# Editing a helical minibinder against cyanobacterial ClpS

The target, ATP-dependent Clp protease adapter protein ClpS from Cyanophyceae: MPVETIQQSSTSTIRKPAPRYRVLLHNDDFNSMEYVVETLVKTVSSLTVPQAVSIMMEAHTNGTGLVIICAQEHAEFYSDTLKAHGLTSSIEPDE

The starting design, a 79-residue minibinder: EKKKSEEEIIEDFRRFLRRTEEEFDLFELADIAKEEFEELGIDSENYEELKRIDENTDVDEIIDLLAKAYLELKRERKR

Co-folded model of the target and the binder:
Amino acid sequence: MPVETIQQSSTSTIRKPAPRYRVLLHNDDFNSMEYVVETLVKTVSSLTVPQAVSIMMEAHTNGTGLVIICAQEHAEFYSDTLKAHGLTSSIEPDE
Amino acid sequence: EKKKSEEEIIEDFRRFLRRTEEEFDLFELADIAKEEFEELGIDSENYEELKRIDENTDVDEIIDLLAKAYLELKRERKR
Repeated sequence: MPVETIQQSSTSTIRKPAPRYRVLLHNDDFNSMEYVVETLVKTVSSLTVPQAVSIMMEAHTNGTGLVIICAQEHAEFYSDTLKAHGLTSSIEPDE
Repeated sequence: EKKKSEEEIIEDFRRFLRRTEEEFDLFELADIAKEEFEELGIDSENYEELKRIDENTDVDEIIDLLAKAYLELKRERKR
């Protein structure tokens, strides 16, 4: 049973799991809370609205909120898409 | 670069929740908060109050409690 970075279904196998990345949302002063939540759920389809609200509140409270942990290619896509919509985002290895 | 006080953060959350409460179920947000309290092992007044909300709880009370609870959770969550 493989561990897939993009397909994300499996247990350990004889090969190493692909590295995972954290997608981060950084607080900003220019976008409304509503726009942030809307953009999150449109960008990351697995998020529900309440989950996106929780992430937005984390960013607002702490400066940074964790959006999702996923394979590098997906993380880059999510972060690039969030930035394309005017939000501040970055990725980092999940270690 | 001005750091917001806890009261300002709570008020921001209250206003947001009041503007959006018809867009999603506030009880779903409360359930997420309760799960986080349990996951982090936090035993606080806000957690106890969340457990007591029901169909008879005033919406403004639910909103106030959610704002306070989420501030507490996010402050206690360490990365």

The site is a helical face of ClpS with a hydrophobic middle formed by Met33, Val37, Val49, Pro50, Val53, Met56 and Met57. The target's Glu34, Ser54, Glu58, His60, Thr61 and Asn62 supply the polar groups.

Binder helix 1 lays Phe13 and Phe16 on this face, while its Asp12 hydrogen-bonds to target His60 and its Arg19 pairs with target Glu34. The binder's loop residue Phe24 and helix 2 gather around target Pro50, and helix 4 brings Tyr70 and Lys74 up to target Ser54. All structures and effects described here come from computational predictions assessed at the interface, and none is measured.

## Round 1

Together, p.Asp12Glu + p.Phe16Asn + p.Arg19Lys make a far poorer predicted binder than the starting design. The variant has no reliable placement on ClpS, so only the old contacts can be read. Binder Phe16 lies against target Met33, Glu34, Val53 and Met56, a largely nonpolar patch that a small amide should suit badly. The partners of target His60 and Glu34 change too, however, so no single edit can be blamed.

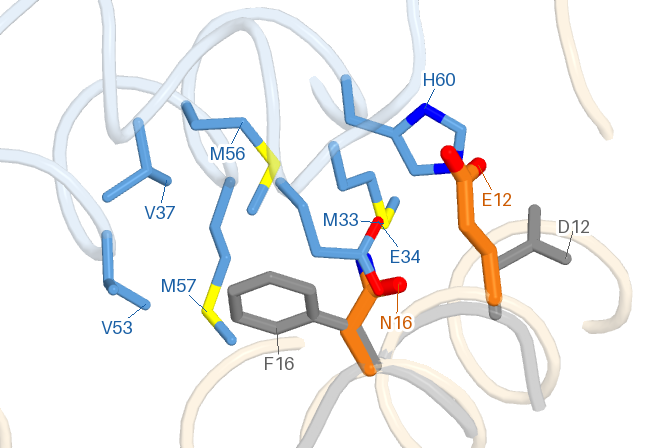
The edits p.Phe16Asn + p.Asp12Glu overlaid on the earlier pose, with old side chains gray, new ones orange, and target residues including Met33, Val53 and His60 blue. Only one of the repeated predictions is pictured each time, with dashes for its possible hydrogen bonds; the text goes by what most predictions agree on, which may be fewer bonds.

## Round 2

With p.Ala33Leu, computed binding goes down. Neither side chain at this helix 2 position keeps a steady contact with ClpS, yet binder Tyr70 comes away from target Ser54 and binder Lys74 loses its backbone hydrogen bond to target Asn62. The extra bulk may shift how the binder's helices sit together.

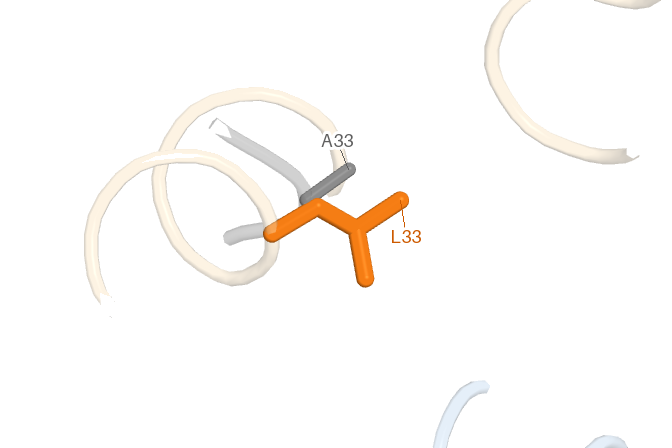
The edit p.Ala33Leu, with no target residue close enough to draw.

## Round 3

The edit p.Glu28Met makes the modelled interaction much weaker. Binder Glu28, in helix 2, rests against target Pro50, and with methionine no dependable complex emerges. A nonpolar side chain would seem a reasonable neighbour for proline, so that contact does not explain the loss.

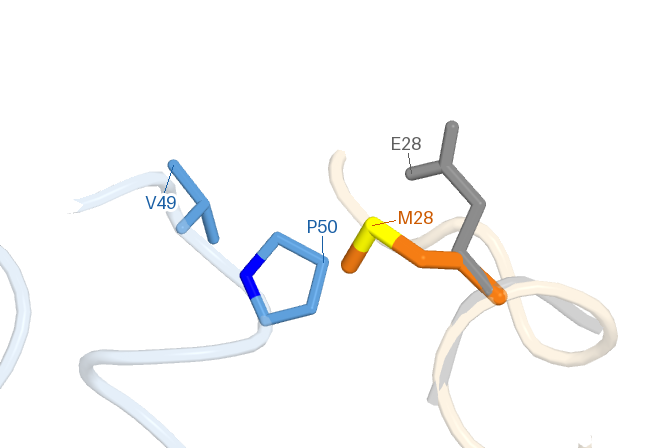
The edit p.Glu28Met overlaid on the earlier pose, beside target Val49 and Pro50.

## Round 4

Predicted affinity is higher with p.Ile32Val, and this becomes the best design so far. The helix 2 isoleucine touches target Pro50 and Gln51, whereas valine, one carbon smaller, keeps only Pro50. Elsewhere, binder Phe24 now reaches target Val37, and binder Glu36 gains a hydrogen bond to target Ser54. Trimming the side chain probably lets its neighbours settle more closely onto ClpS.

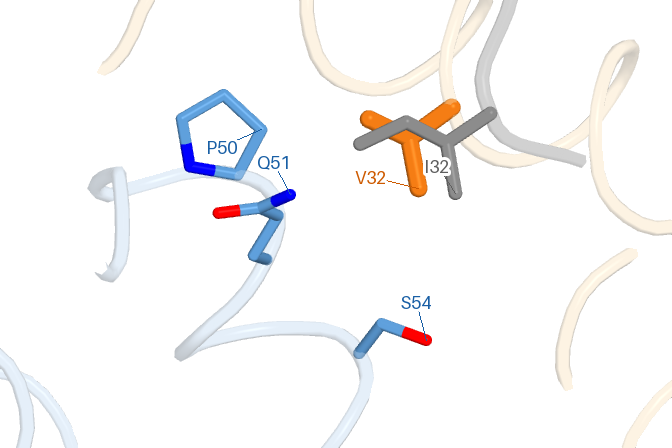
The edit p.Ile32Val with target Pro50, Gln51 and Ser54.

## Round 5

Combining p.Leu29Ile + p.Val32Ile + p.Lys78Glu sends computed binding sharply down, leaving the binder's placement uncertain. Before the edits, binder Leu29 covers target Pro50 and Val53, binder Val32 meets Pro50, and binder Lys78 lies against target Asn62. The set moves a branch point, undoes the previous gain and reverses a charge, and any of these could contribute.

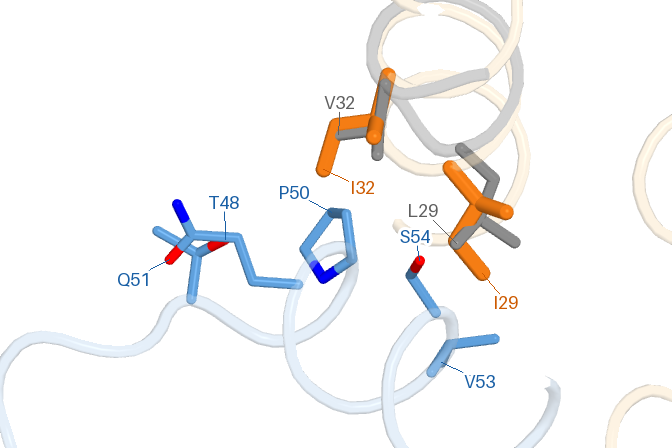
The edits p.Leu29Ile + p.Val32Ile near target Pro50, Gln51, Val53 and Ser54.

## Round 6

With p.Phe16Met, the design is a much poorer predicted binder. The ring's contacts with target Met33, Glu34, Val53 and Met56 give way to a complex too uncertain to interpret. Since methionine is also hydrophobic, this patch seems to need something more, perhaps the breadth and rigidity of an aromatic ring.

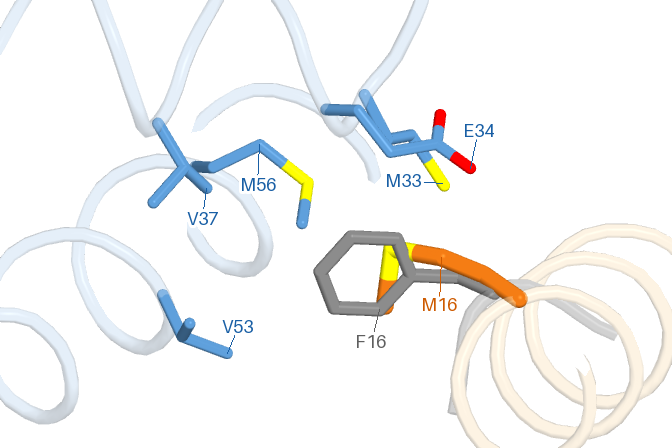
The edit p.Phe16Met overlaid on the earlier pose, among target Met33, Glu34, Val37, Val53 and Met56.

## Round 7

Predicted affinity is far lower after p.Arg75His. Binder Arg75, in helix 4, leans on target Thr61, and the histidine variant finds no well-defined seat. Histidine is shorter and mostly neutral, so lost reach or charge may matter, though the contact alone hardly accounts for so large an effect.

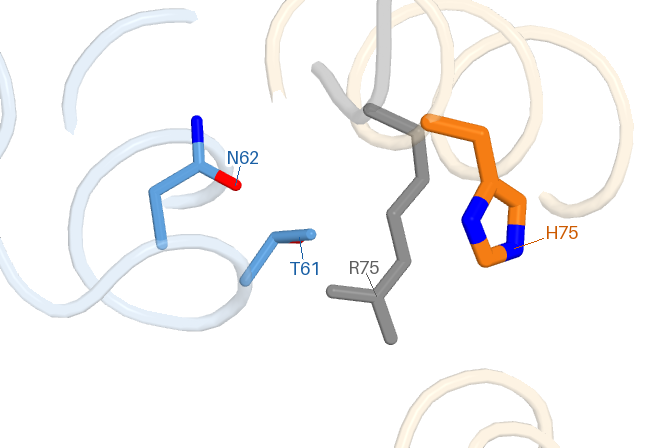
The edit p.Arg75His overlaid on the earlier pose, near target Thr61 and Asn62.

## Round 8

On its own, p.Asp12Glu weakens the modelled interaction. Binder Asp12 both touches and hydrogen-bonds to target His60, while glutamate lies against target Met33 instead. Binder Phe24 also loses target Val37. The charge is the same, which suggests that the extra methylene makes a less comfortable fit beside the histidine.

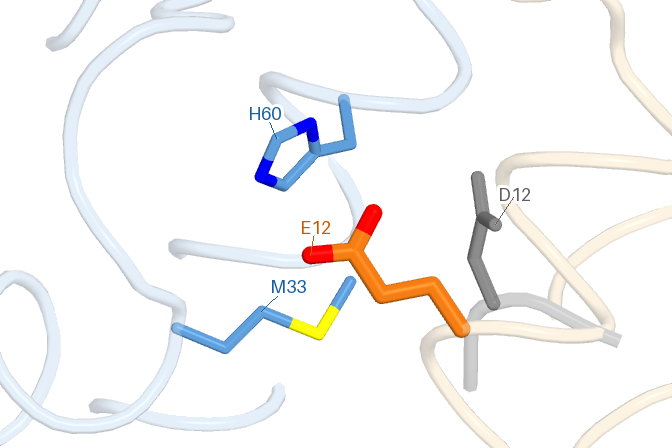
The edit p.Asp12Glu with target Met33 and His60.

## Round 9

The edit p.Arg19Asn takes computed binding a long way down. Binder Arg19 forms a salt bridge with target Glu34, and the asparagine variant cannot be placed with any assurance. A short, neutral amide offers neither the reach nor the charge for that pairing, which is the likely cost.

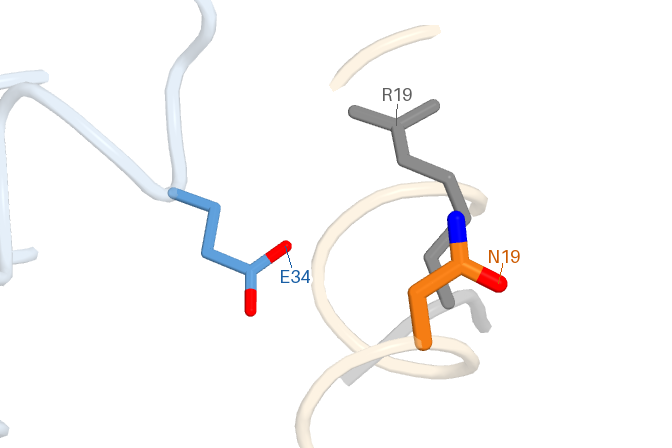
The edit p.Arg19Asn with target Glu34.

## Round 10

With p.Phe24Met, predicted affinity is lower. The binder's loop phenylalanine spans target Val37, Val49 and Val53, but methionine keeps only Val49. Farther off, target His60 loses binder Lys4 and Asp12 and picks up binder Ile9. The flexible side chain may seat the loop differently, with consequences along helix 1.

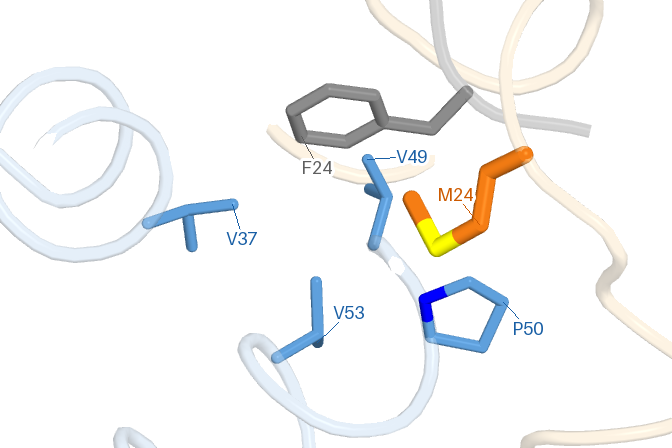
The edit p.Phe24Met among target Val37, Val49, Pro50 and Val53.

## Round 11

The edit p.Leu71Thr makes the modelled interaction much stronger, and it joins Val32 in the best design so far. Both side chains at this helix 4 position only graze target Thr61, so the contacts do not explain the gain. A smaller, more polar residue might suit the rim of the interface, but that is conjecture.

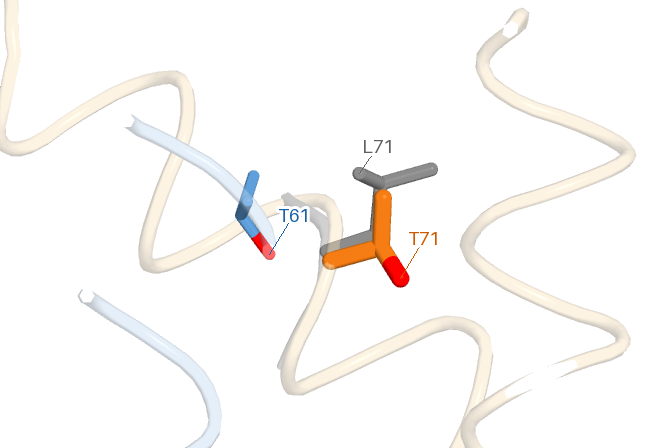
The edit p.Leu71Thr near target Thr61.

## Round 12

Computed binding drops steeply with p.Glu36Lys. This helix 2 position trades its hydrogen bond to target Ser54 for a salt bridge with target Glu58. Other contacts rearrange: binder Tyr70 gains a hydrogen bond to Ser54, for instance, while binder Val32 leaves target Pro50 and binder Asp12 lies less closely against target His60. The new ion pair apparently fails to repay the disturbance.

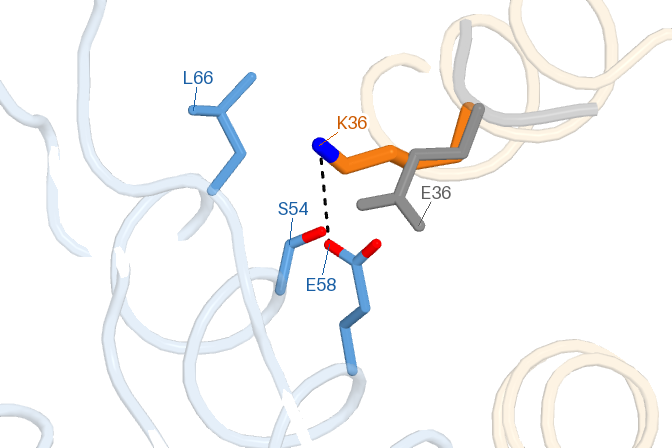
The edit p.Glu36Lys with target Ser54, Glu58 and Leu66, the old binder overlaid on the new pose.

## Round 13

The edit p.Leu29Phe gives a far poorer predicted binder. Binder Leu29 meets target Pro50 and Val53, whereas the ring meets Val49 and Val53. Binder Phe16 loses target Met56, binder Phe24 loses target Val53, and binder Lys74 loses its hydrogen bond to the backbone of target Ser54. The ring probably takes up too much room for its neighbours to stay seated.

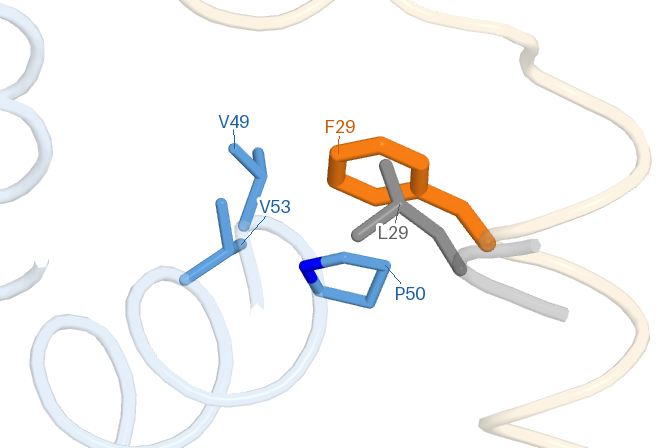
The edit p.Leu29Phe with target Val49, Pro50 and Val53.

## Round 14

With p.Glu1Ser + p.Asp12Glu + p.Arg19Lys, the modelled interaction gets weaker. Binder Ser1 just brushes target Asp29, and binder Lys19 preserves the salt bridge to target Glu34. Binder Glu12 keeps the hydrogen bond to target His60 this time, but lacks aspartate's close packing there. That echoes round 8, although the other edits may share the cost.

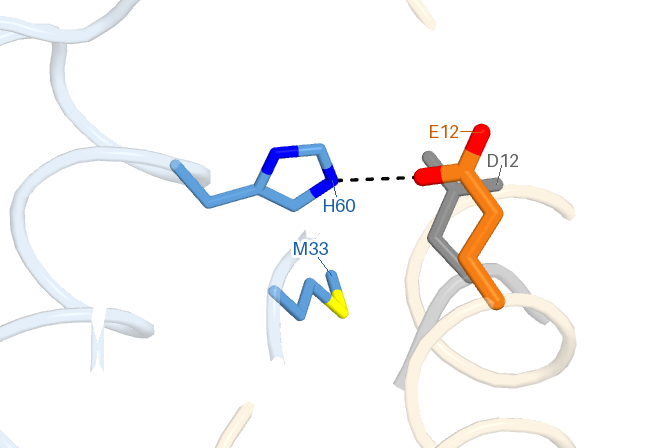
The edit p.Asp12Glu beside target Met33 and His60.

## Round 15

After p.Leu17Asp, predicted affinity is much lower. Binder Leu17, in helix 1, sits against target Met57, and the aspartate variant yields no trustworthy arrangement. Burying a carboxylate against methionine should be costly, and aspartate's low helix propensity may add to the penalty.

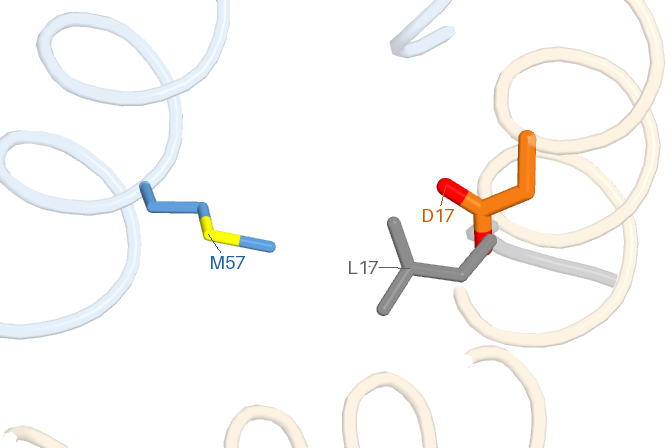
The edit p.Leu17Asp with target Met57.

## Round 16

Together, p.Phe24Leu + p.Phe27Leu + p.Tyr70Phe make a better predicted binder, and all three enter the best design so far. Binder Leu24 keeps target Val53 but gives up Val37 and Val49, while position 27 has no lasting target contact before or after. Binder Phe70 rests on target Ser54 and Met57 just as tyrosine does. The contacts do not reveal which edit helps, but in this combination neither the ring at 24 nor the hydroxyl at 70 is required.

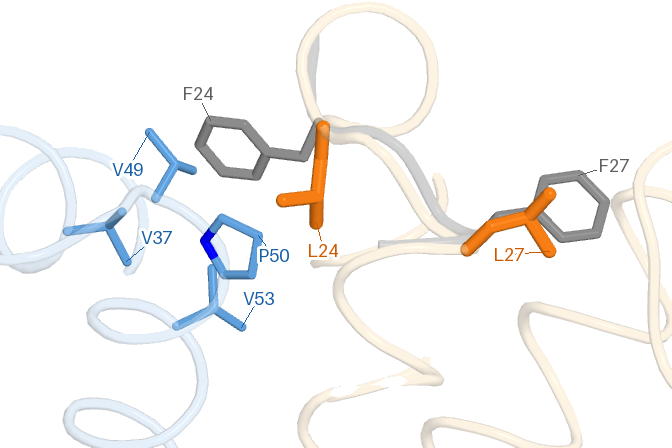
The edits p.Phe24Leu + p.Phe27Leu with target Val37, Val49, Pro50 and Val53.

## Round 17

On this updated background, p.Glu36Lys again makes the modelled interaction far weaker. The hydrogen bond to target Ser54 once more gives way to a salt bridge with target Glu58, and now the binder shifts. Its Lys3 picks up target Asp29 and Phe30, while its Ile9 leaves target Thr61 and its Asp12 leaves target His60. The repeat suggests that lysine here is at odds with the favored seating.

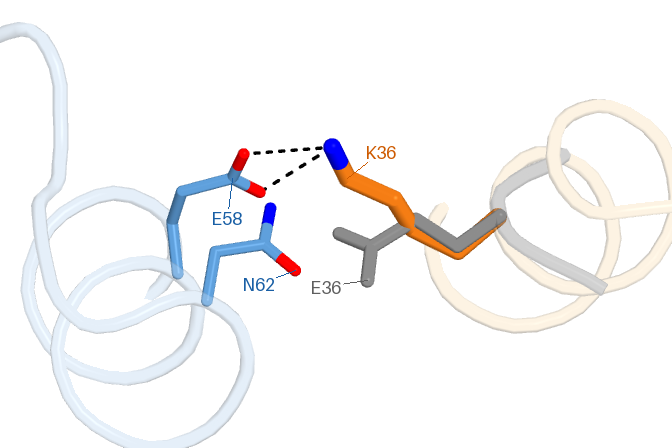
The edit p.Glu36Lys with target Glu58 and Asn62, the old binder overlaid on the new pose.

## Round 18

Computed binding is essentially unchanged by p.Asp25Asn, and the edit is not carried forward. Neither residue at this binder loop position engages ClpS consistently, so its charge appears to matter little to the interface.

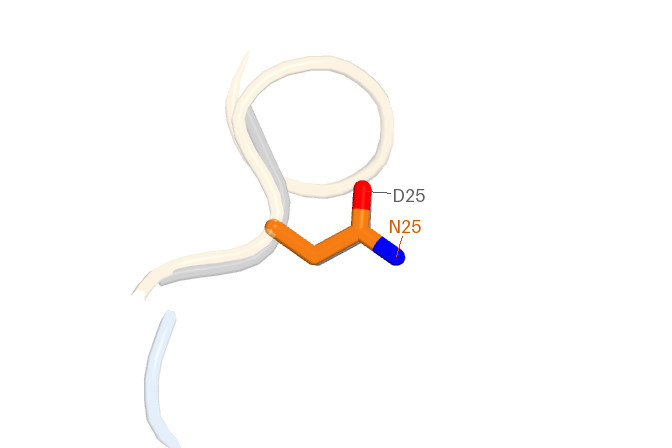
The edit p.Asp25Asn, with no target residue near enough to show.

## Round 19

With p.Glu36Leu, predicted affinity is far lower. The leucine side chain cannot hydrogen-bond to target Ser54 and instead meets target Met57, with the binder in a different pose. Since both a positive and a nonpolar replacement fare badly, the glutamate's hydrogen bond plausibly helps hold the binder in register.

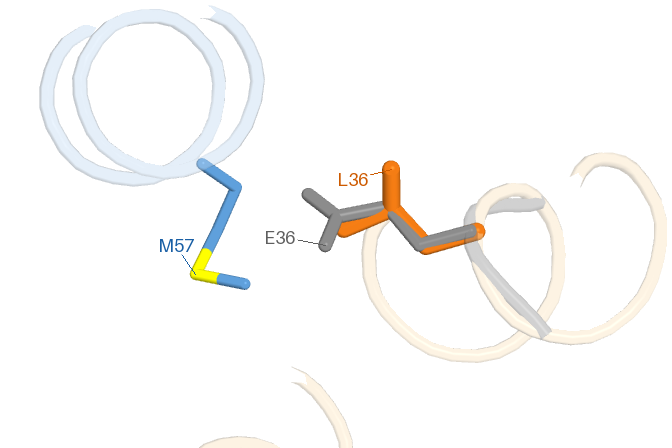
The edit p.Glu36Leu with target Met57, the old binder overlaid on the new pose.

## The resulting design

The best design overall comes from round 16: EKKKSEEEIIEDFRRFLRRTEEELDLLELADVAKEEFEELGIDSENYEELKRIDENTDVDEIIDLLAKAFTELKRERKR

It carries p.Phe24Leu + p.Phe27Leu + p.Ile32Val + p.Tyr70Phe + p.Leu71Thr. It is a far better predicted binder than the starting design, and its interface is modelled with confidence.

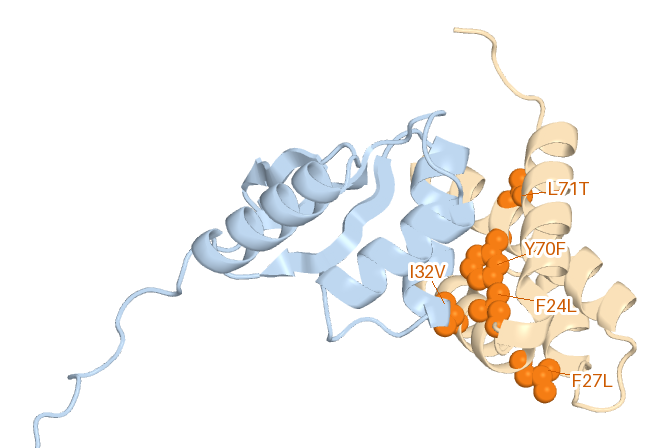
The whole final complex, with ClpS pale blue, the binder pale orange, and side chains that differ from the start as orange spheres.

## What ClpS wants from a binder

The predictions favor a closely fitted hydrophobic centre. Binder Phe16 covers target Met33, Val53 and Met56, while binder Phe13, Leu17 and Phe70 surround target Met57. Around target Pro50 and Val53, moderate size fares best, with leucine at binder position 29 and valine at 32. Leucine at 24 is also accepted, at least alongside Leu27 and Phe70.

Around that centre, the predictions favor specific polar partners: binder Asp12 for target His60, binder Arg19 for target Glu34, and binder Glu36 for target Ser54. Binder Lys74 also hydrogen-bonds to Ser54, though no edit tests it. Threonine at binder position 71, glutamate at 28 and arginine at 75 are each strongly preferred to the one alternative compared, for reasons the contacts leave open.

The changes to avoid, as modelled, are extra bulk at binder positions 29, 32 or 33, methionine at 16 or 24, a carboxylate at 17, a longer acid at 12, a short neutral residue at 19, and lysine or leucine at 36. The predictions favor keeping the whole interface seated over gaining a new contact at its expense.